Interviewer: The target is the putative pre-16S rRNA nuclease from Endomicrobium trichonymphae.

Target sequence: MNRIMGIDYGLKRIGIAITDFLRITASPFDTVKNVSLKKNALKILEIAKNRDVSIIVLGLPLNMNGTEGGMAETVRKFIEKIKFLSDIEVTTVDERLTTVQAERMLIEEADISREKRKGIKDKVVAALILQTYLDIQSDE

Starting nanobody sequence: QLQLVESGGGLVQAGGSLRLSCTASGSTYGMGWFRQGPGKEREFVAYIFTKINFSYYADSVKGRFTISRDNAKNTLYLQMNSLKSEDTAVYYCAARVSSSNPDFVWGKGTRVTVSS

Predicted structure:
Amino acid sequence: MNRIMGIDYGLKRIGIAITDFLRITASPFDTVKNVSLKKNALKILEIAKNRDVSIIVLGLPLNMNGTEGGMAETVRKFIEKIKFLSDIEVTTVDERLTTVQAERMLIEEADISREKRKGIKDKVVAALILQTYLDIQSDE
Amino acid sequence: QLQLVESGGGLVQAGGSLRLSCTASGSTYGMGWFRQGPGKEREFVAYIFTKINFSYYADSVKGRFTISRDNAKNTLYLQMNSLKSEDTAVYYCAARVSSSNPDFVWGKGTRVTVSS
Repeated sequence: MNRIMGIDYGLKRIGIAITDFLRITASPFDTVKNVSLKKNALKILEIAKNRDVSIIVLGLPLNMNGTEGGMAETVRKFIEKIKFLSDIEVTTVDERLTTVQAERMLIEEADISREKRKGIKDKVVAALILQTYLDIQSDE
Repeated sequence: QLQLVESGGGLVQAGGSLRLSCTASGSTYGMGWFRQGPGKEREFVAYIFTKINFSYYADSVKGRFTISRDNAKNTLYLQMNSLKSEDTAVYYCAARVSSSNPDFVWGKGTRVTVSS
């Protein structure tokens, strides 16, 4: 039984979430610094190997009007780097089609500044992305 | 449709405690509490996810309020300690029913009055 990883790819930090072996529940796992596309991909693939991950799910942060900003373009380049380095399955969740964007805004409004400094928001958002993927798959 | 039934509001002296409850008629993606004080807009208090082990609070209540959930009973709780007059408000339970619908379903509210 292989796990699924969720990723919130941010400008300064990358949030990581991982499922249990039964793929029922997404849990925040870790937050790592954003260094470069290659170093980030190698770090993510190292974690995926150590945790028996077979699928990586990334949030795609489109603007509400459907346009892509620089971060959505960066996520696509990150996916390309992962696929160059590994055969692991990679897929995305469009954050506009889910509650992820609304939950991200609510977390920001909650003024959890100590948790922001520790990167807790990033891995929680990664877990929201991953749980959204799991919910979509089970409804199918 | 999902229905939310709140209880536990009342009159309490400053420094006291009160526990609010909210029972949901069905499954939720997450649940939380908002409040509206006299002459104020509705503001966030606390939120907890159903499956993800994470909760978060407004700074004004952090350390005094604890949100929790009994999944078996589909019931959300808000333990309010060290209450202040500023906590006087109508408290609303709110829930999201799925990961694909960002809208909250709202309860009718329960009144909390903190007197000195």

Designer: Every complex here is a model, and every binding outcome is predicted from it rather than measured.

Interviewer: Numbering sequentially along each chain, the binder's first mutant has phenylalanine in place of Tyr29 and tyrosine in place of Phe49. What happens?

Designer: Both old rings touch target Leu128, and Phe49 also meets target Glu103. Computed binding goes up, so this becomes the parent, the design that new mutants build on and are compared with. Phe29 adds contact with target Gln131, and Tyr49 hydrogen-bonds to Glu103. Pairing a hydroxyl with that carboxylate may help, though either edit could be responsible.

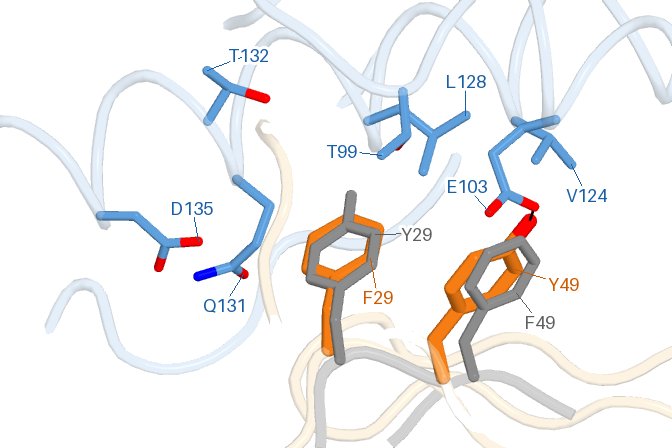
Phenylalanine 29 and tyrosine 49 near target Glu103 and Leu128, with old side chains gray, new ones orange and target residues blue. In every panel, a dashed line is a polar contact in that particular model; a bond that most other predictions lack is treated as absent in the text.

Interviewer: What about alanine in place of Gly30 and lysine in place of Pro102?

Designer: Gly30 has no lasting target contact, and Pro102 grazes target Thr99 and Ala102. The mutant scores far above the parent, and both edits carry forward. Lys102 hydrogen-bonds to the backbone of the target's Arg96. Ala30 gains no contact but might stiffen its loop, since alanine allows fewer backbone conformations than glycine.

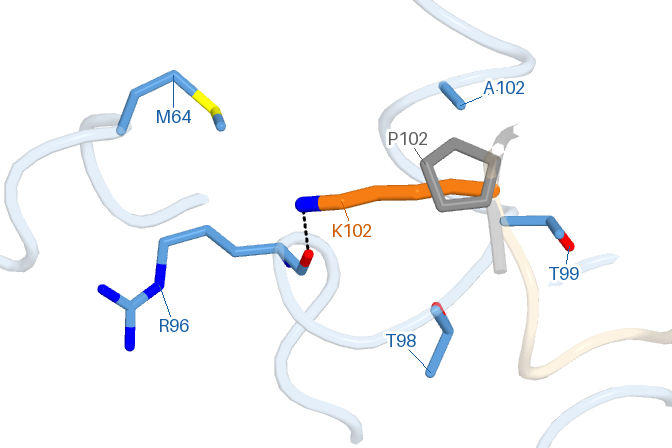
Lysine in place of Pro102, near target Arg96, Thr99 and Ala102.

Interviewer: And tyrosine in place of Phe29, with serine in place of Asn101?

Designer: Phe29 rests on target Leu128, while Asn101 brushes target Thr99. The predicted effect is probably negative, so the parent stays. Both replacements keep those contacts, leaving no clear explanation, although binder Ser99 loses its packing against target Thr132.

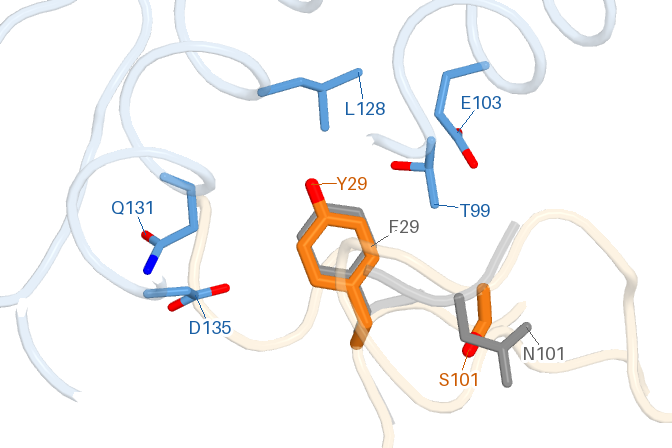
Tyrosine 29 and serine 101, with target Thr99 and Leu128.

Interviewer: How about tyrosine in place of Ile52 and glutamine in place of Ser100?

Designer: Ile52 sits against target Ala127 and Leu128, and Ser100 skims target Leu97 and Thr99. Computed binding goes down sharply, and the binder has no reliable placement. The spot that holds isoleucine may be too tight for tyrosine, but there are no contacts to confirm that.

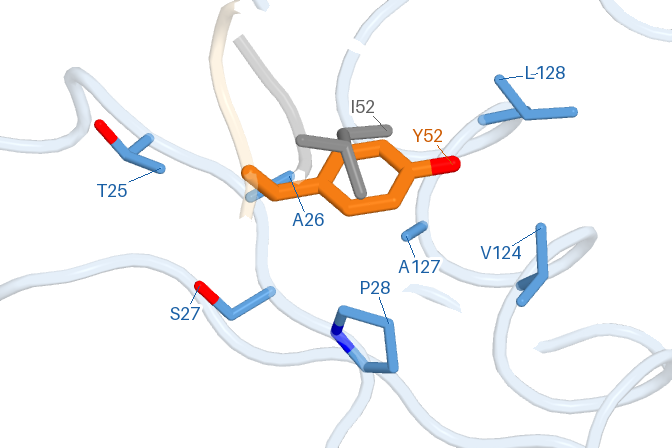
Tyrosine in place of Ile52, near target Ala127 and Leu128.

Interviewer: What comes of glycine in place of Ala30 and arginine in place of Lys51?

Designer: Ala30 has no stable target partner, while Lys51 lies against target Gln131. The calculation strongly disfavors this pair. Arg51 forms a salt bridge with target Asp135 and a backbone hydrogen bond with target Ala26, but binder Tyr47 loses target Glu103. The local gains may come at the expense of fit elsewhere.

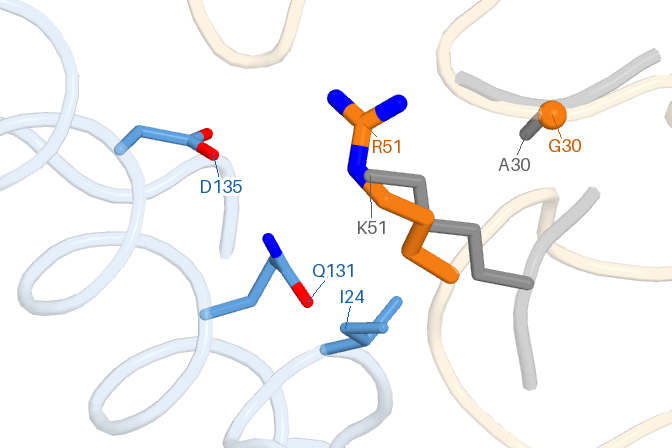
Arginine 51 and glycine 30, with target Gln131 and Asp135.

Interviewer: Suppose glycine in place of Ala30 comes with threonine in place of Lys51?

Designer: Again, the direct contact at stake is Lys51 against target Gln131. The mutant scores far below the parent, with no trustworthy binding geometry. Threonine may be too short, or the glycine shared with the previous mutant may loosen its loop.

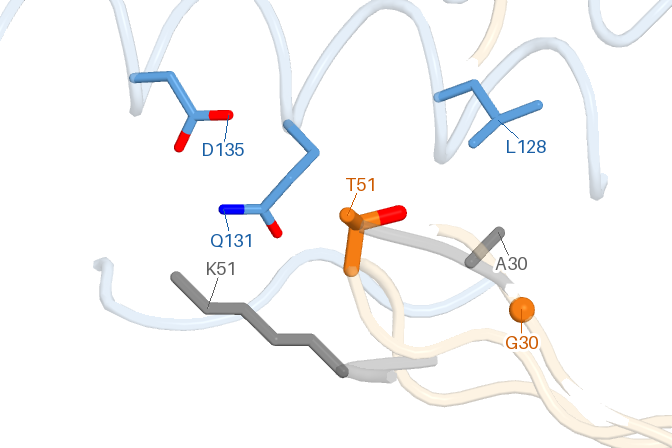
Threonine 51 and glycine 30, with target Leu128, Gln131 and Asp135.

Interviewer: What about leucine in place of Tyr49 and methionine in place of Phe54?

Designer: Tyr49 hydrogen-bonds to target Glu103 and touches Val124 and Leu128; Phe54 covers target Ile120, Lys123 and Val124. The edits are predicted to destabilize the complex greatly, and its arrangement becomes uncertain. This helical surface may need broad rings or the hydroxyl, beyond simple hydrophobicity.

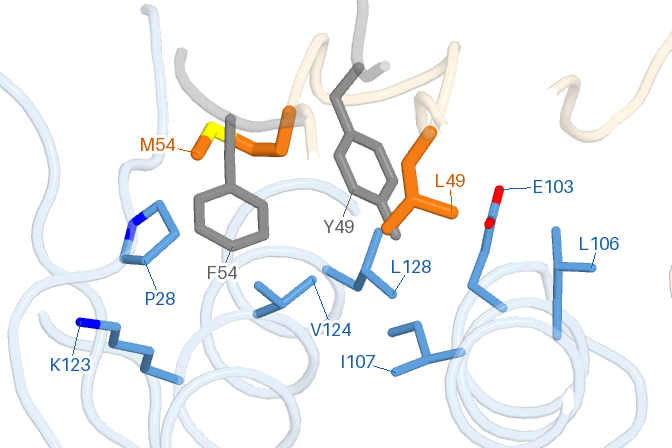
Leucine 49 and methionine 54, near target Glu103, Lys123 and Val124.

Interviewer: And methionine in place of Phe29, glutamine in place of Ser98 and tyrosine in place of Ser100?

Designer: Phe29 touches target Leu128, while both serines hardly reach the target. Computed binding goes down. Met29 contacts target Thr99, Glu103 and Leu128, but Gln98 and Tyr100 remain peripheral, and binder Phe44 loses target Leu106. The added bulk seems to buy little packing.

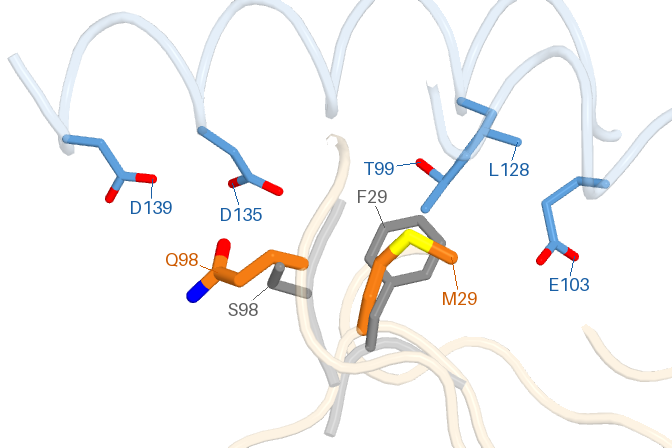
Methionine 29 and glutamine 98, with target Thr99, Glu103 and Leu128.

Interviewer: What happens with tyrosine in place of Phe29, serine in place of Asn101 and proline in place of Lys102?

Designer: The old residues meet, respectively, the target's Leu128, Thr99 (faintly) and Arg96 backbone. The mutant scores about level with the parent, which stays. All three replacements make only glancing contacts. The Lys102 hydrogen bond therefore looks dispensable, hinting that Ala30 mattered in the earlier gain.

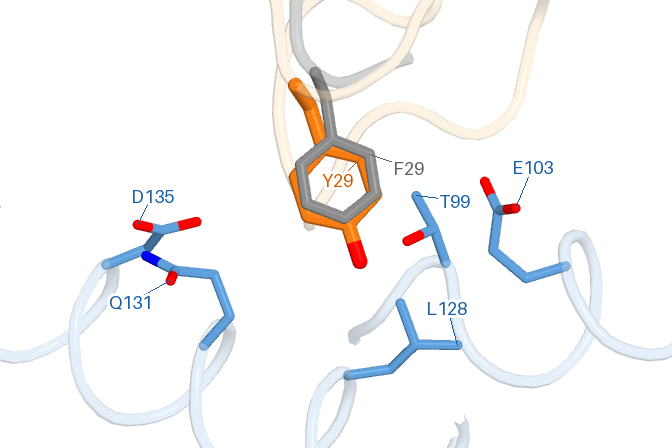
Tyrosine in place of Phe29, near target Leu128 and Gln131.

Interviewer: How do valine in place of Tyr56 and leucine in place of Ser98 fare?

Designer: Tyr56 spans target Ile107, Ile112 and Ile120; Ser98 grazes target Thr99. The predicted effect is strongly negative. Val56 reaches only target Ile107 and Ala110, Leu98 gains nothing, and binder Asp59 loses hydrogen bonds to the backbone of target Asp111 and Ser113. Valine is probably too small for this hydrophobic patch.

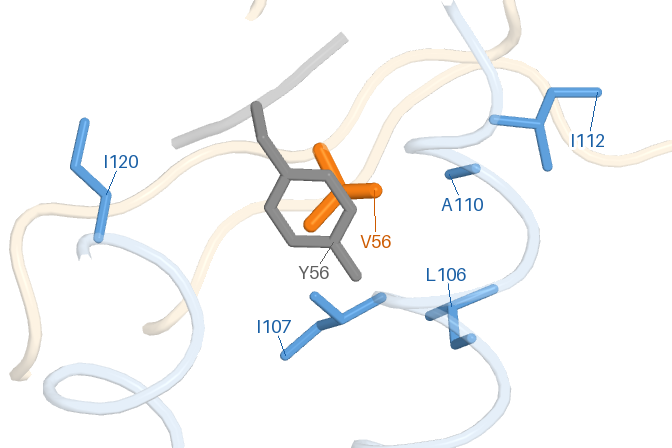
Valine in place of Tyr56, near target Ile107, Ile112 and Ile120.

Interviewer: What about asparagine in place of Phe29 and glutamine in place of Asn101?

Designer: Phe29 leans on target Leu128, and Asn101 brushes target Thr99. Computed binding is essentially unchanged, so the parent stays. Asn29 hydrogen-bonds to target Asp135, while Gln101 remains marginal. A polar contact may make up for the lost packing at position 29.

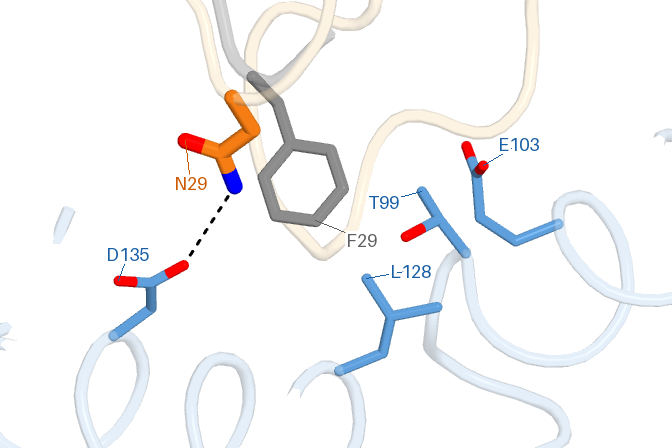
Asparagine in place of Phe29, near target Leu128 and Asp135.

Interviewer: And isoleucine in place of Thr50, arginine in place of Lys51 and glycine in place of Ser100?

Designer: Only Lys51 has a substantial contact, with target Gln131. This mutant scores far below the parent. Arg51 pairs with target Asp135, but the binder shifts: its Phe29 leaves target Leu128, and its Phe34 and Phe44 leave target Leu106. That lost hydrophobic packing plausibly outweighs the salt bridge.

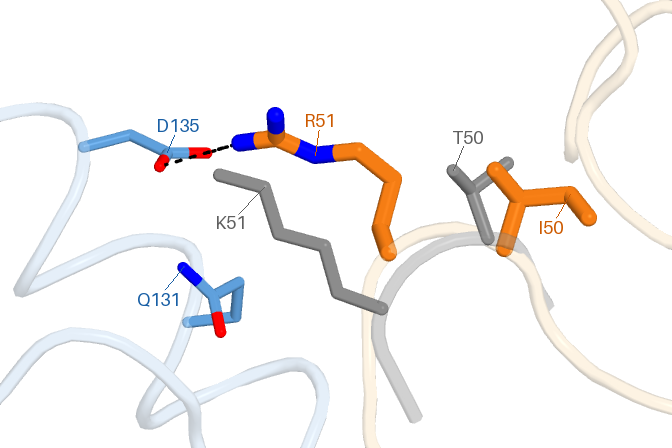
Arginine 51 and isoleucine 50, with target Gln131 and Asp135.

Interviewer: What if the binder takes lysine in place of Arg96, aspartate in place of Asn101 and glutamine in place of Lys102?

Designer: Binder Arg96 contacts target Thr99 and Ala102 and forms a salt bridge with Glu103. Asn101 skims target Thr99, and Lys102 bonds to the target's Arg96 backbone. The calculation disfavors the combination. Lys96 keeps the bridge, and the new residues hydrogen-bond to target Thr98 or Thr99. However, binder Phe34 and Phe44 again lose target Leu106, which may explain the drop.

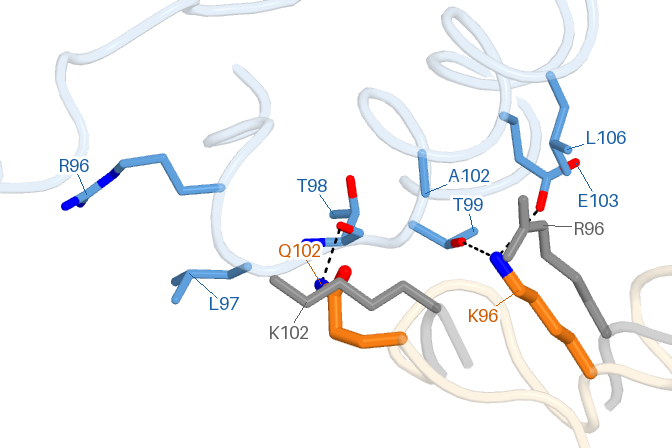
Lysine 96 and glutamine 102, near target Thr98, Thr99 and Glu103.

Interviewer: How about lysine in place of Tyr49 and leucine in place of Ser99?

Designer: Tyr49 engages target Glu103, Val124 and Leu128. Ser99 hydrogen-bonds to target Thr99 and Asp135 and touches Thr132. Computed binding goes down steeply, with no dependable pose. Lysine could complement Glu103 but probably cannot replace a ring's packing, and leucine lacks serine's hydroxyl.

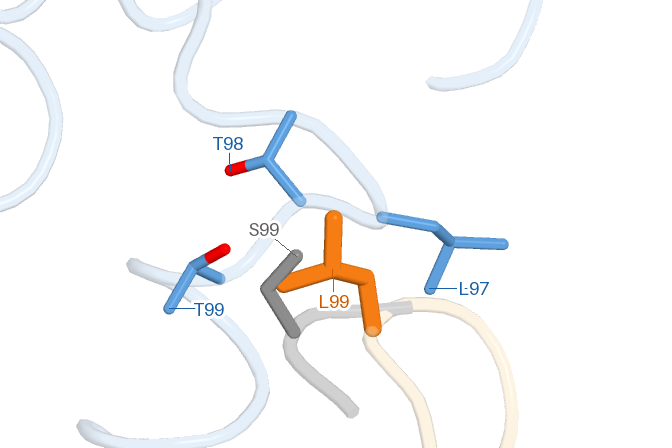
Leucine in place of Ser99 near target Leu97, Thr98 and Thr99, with the old binder laid onto the new pose.

Interviewer: And lysine in place of Tyr49, serine in place of Asn101 and glutamine in place of Phe104?

Designer: Tyr49 has those same partners, while Asn101 and Phe104 only graze target Thr99 and Leu106, respectively. The predicted effect is large and negative, and the binder's position is unresolved. Every mutant that removes Tyr49 fares this way, which implicates it, though none changes it alone.

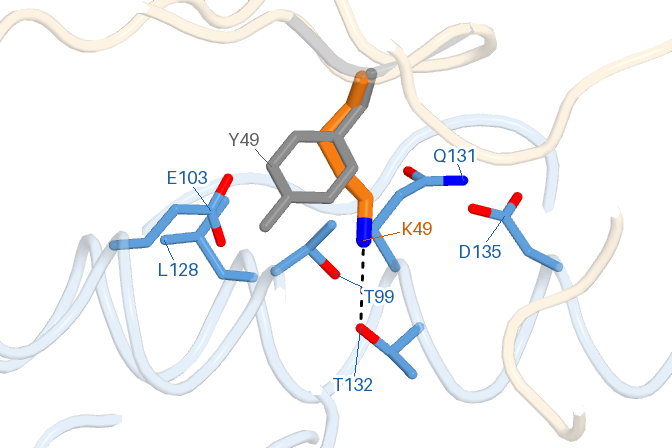
Lysine in place of Tyr49 near target Glu103 and Leu128, with the old binder laid onto the new pose.

Interviewer: What about just isoleucine in place of Thr50 and arginine in place of Lys51?

Designer: Thr50 has no consistent target contact, and Lys51 touches target Gln131. The pair is predicted to destabilize the complex greatly. Arg51 keeps Gln131 and bridges to target Asp135, but binder Phe34, Ile52 and Tyr56 lose target Leu106, Leu128 and Ile120, respectively. Either edit might disturb the packing, even with binder Ser100 retained.

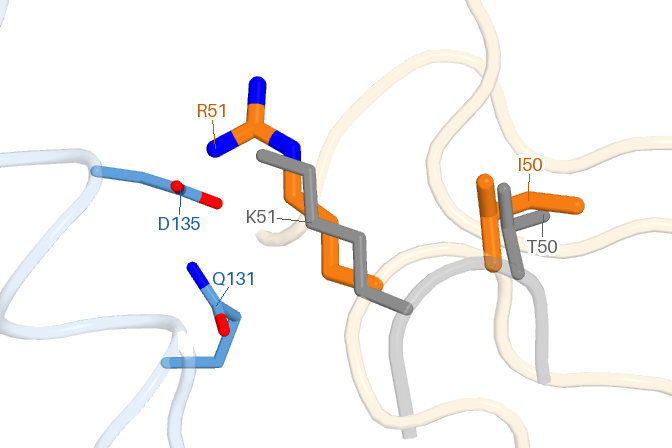
Arginine 51 and isoleucine 50, shown with target Gln131 and Asp135.

Interviewer: What comes of isoleucine in place of Tyr47, histidine in place of Arg96 and leucine in place of Ser100?

Designer: Tyr47 hydrogen-bonds to target Glu103 and touches Leu106. Binder Arg96 engages target Thr99, Ala102 and Glu103, while Ser100 makes little contact. Computed binding goes up, making this the parent. Ile47 keeps target Leu106, His96 keeps target Thr99, and Leu100 settles against target Thr132, Asp135 and Ile136. Binder Tyr56 now hydrogen-bonds to Glu103. That bond and the leucine's packing may more than repay the lost polar contacts, but the edits share the credit.

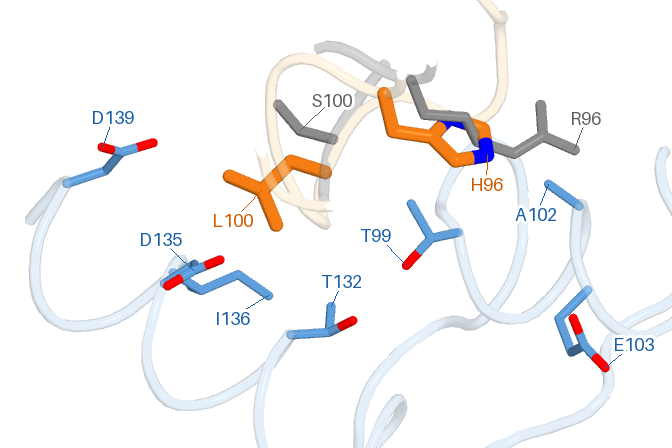
Histidine 96 and leucine 100, near target Thr99, Thr132 and Ile136.

Interviewer: How do tyrosine in place of Lys51 and proline in place of Lys102 fare?

Designer: In this parent, Lys51 touches target Gln131 and bridges to Asp135. Lys102 lies against target Leu97 and Thr98, with a backbone hydrogen bond to Leu97. The mutant scores far below the parent. Tyr51 keeps Gln131 and gains a backbone bond to target Ala26, but loses the salt bridge. Pro102, lacking an amide hydrogen, keeps only the packing. Since proline was tolerated earlier, position 51 is the likelier cause, though the parent has changed.

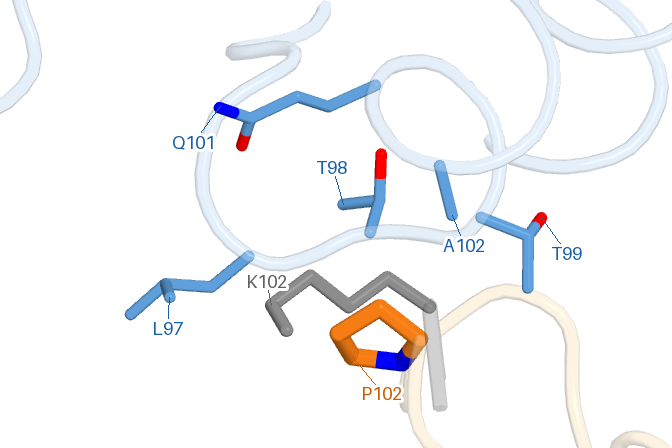
Proline in place of Lys102, near target Leu97 and Thr98.

Interviewer: And glutamine in place of Lys51, arginine in place of His96 and serine in place of Leu100?

Designer: Lys51 meets target Gln131 and Asp135, His96 meets target Thr99, and Leu100 covers target Thr132, Asp135 and Ile136. The calculation strongly disfavors the mutant and yields no convincing placement. Losing both a charge and packing along the same target helix may be too costly.

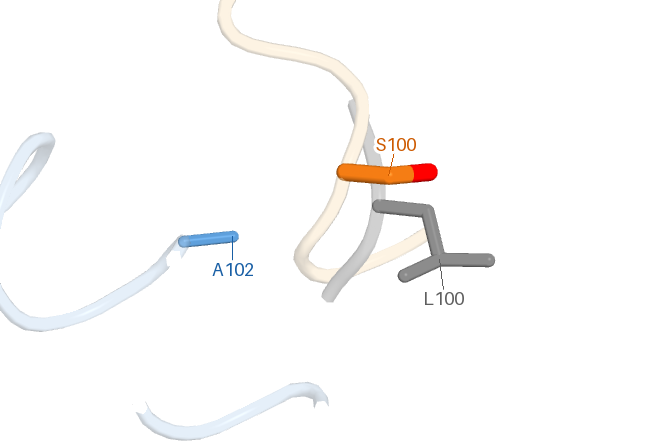
Serine in place of Leu100 near target Ala102, with the old binder laid onto the new pose.

Interviewer: Which design comes out best overall?

Designer: The current parent, carrying Phe29, Ala30, Ile47, Tyr49, His96, Leu100 and Lys102. Its computed binding is far above the starting nanobody's, and its interface is confidently modelled.

Final sequence: QLQLVESGGGLVQAGGSLRLSCTASGSTFAMGWFRQGPGKEREFVAIIYTKINFSYYADSVKGRFTISRDNAKNTLYLQMNSLKSEDTAVYYCAAHVSSLNKDFVWGKGTRVTVSS

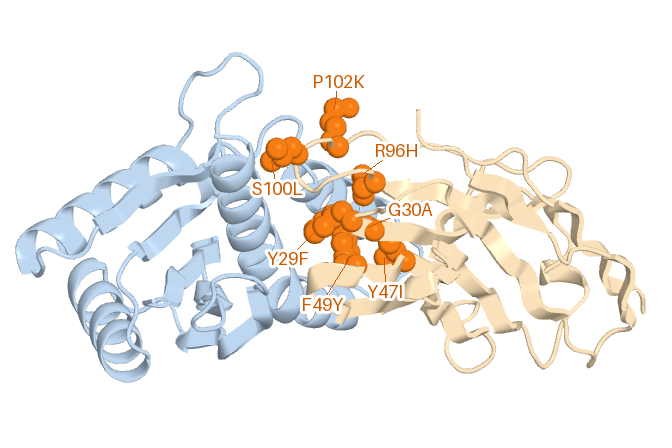
The final complex, with the target pale blue, the binder pale orange and side chains that differ from the start as orange spheres.

Interviewer: What does this target want from a binder?

Designer: The predictions favor broad hydrophobic coverage of its helices. That means aromatic rings at binder positions 49, 54 and 56, covering target Ile107, Ile120, Val124 and Leu128, with both tyrosines hydrogen-bonding to target Glu103. Binder Phe34, Phe44 and Ile47 gather around target Leu106, while aliphatic side chains suit position 52, against target Ala127 and Leu128, and position 100, against target Thr132 and Ile136.

Around that core, they favor keeping binder Lys51 and Ser99 beside target Asp135, binder Asp59 along the target loop from Asp111 to Ser113, and possibly alanine at position 30. Binder positions 29 and 101 look more tolerant.

They disfavor mutants that remove the central rings, replace Lys51 or put a ring at position 52, although the edits come in groups and individual blame is inferred. Above all, they argue against gaining a salt bridge or hydrogen bond at the price of established packing, especially around target Leu106.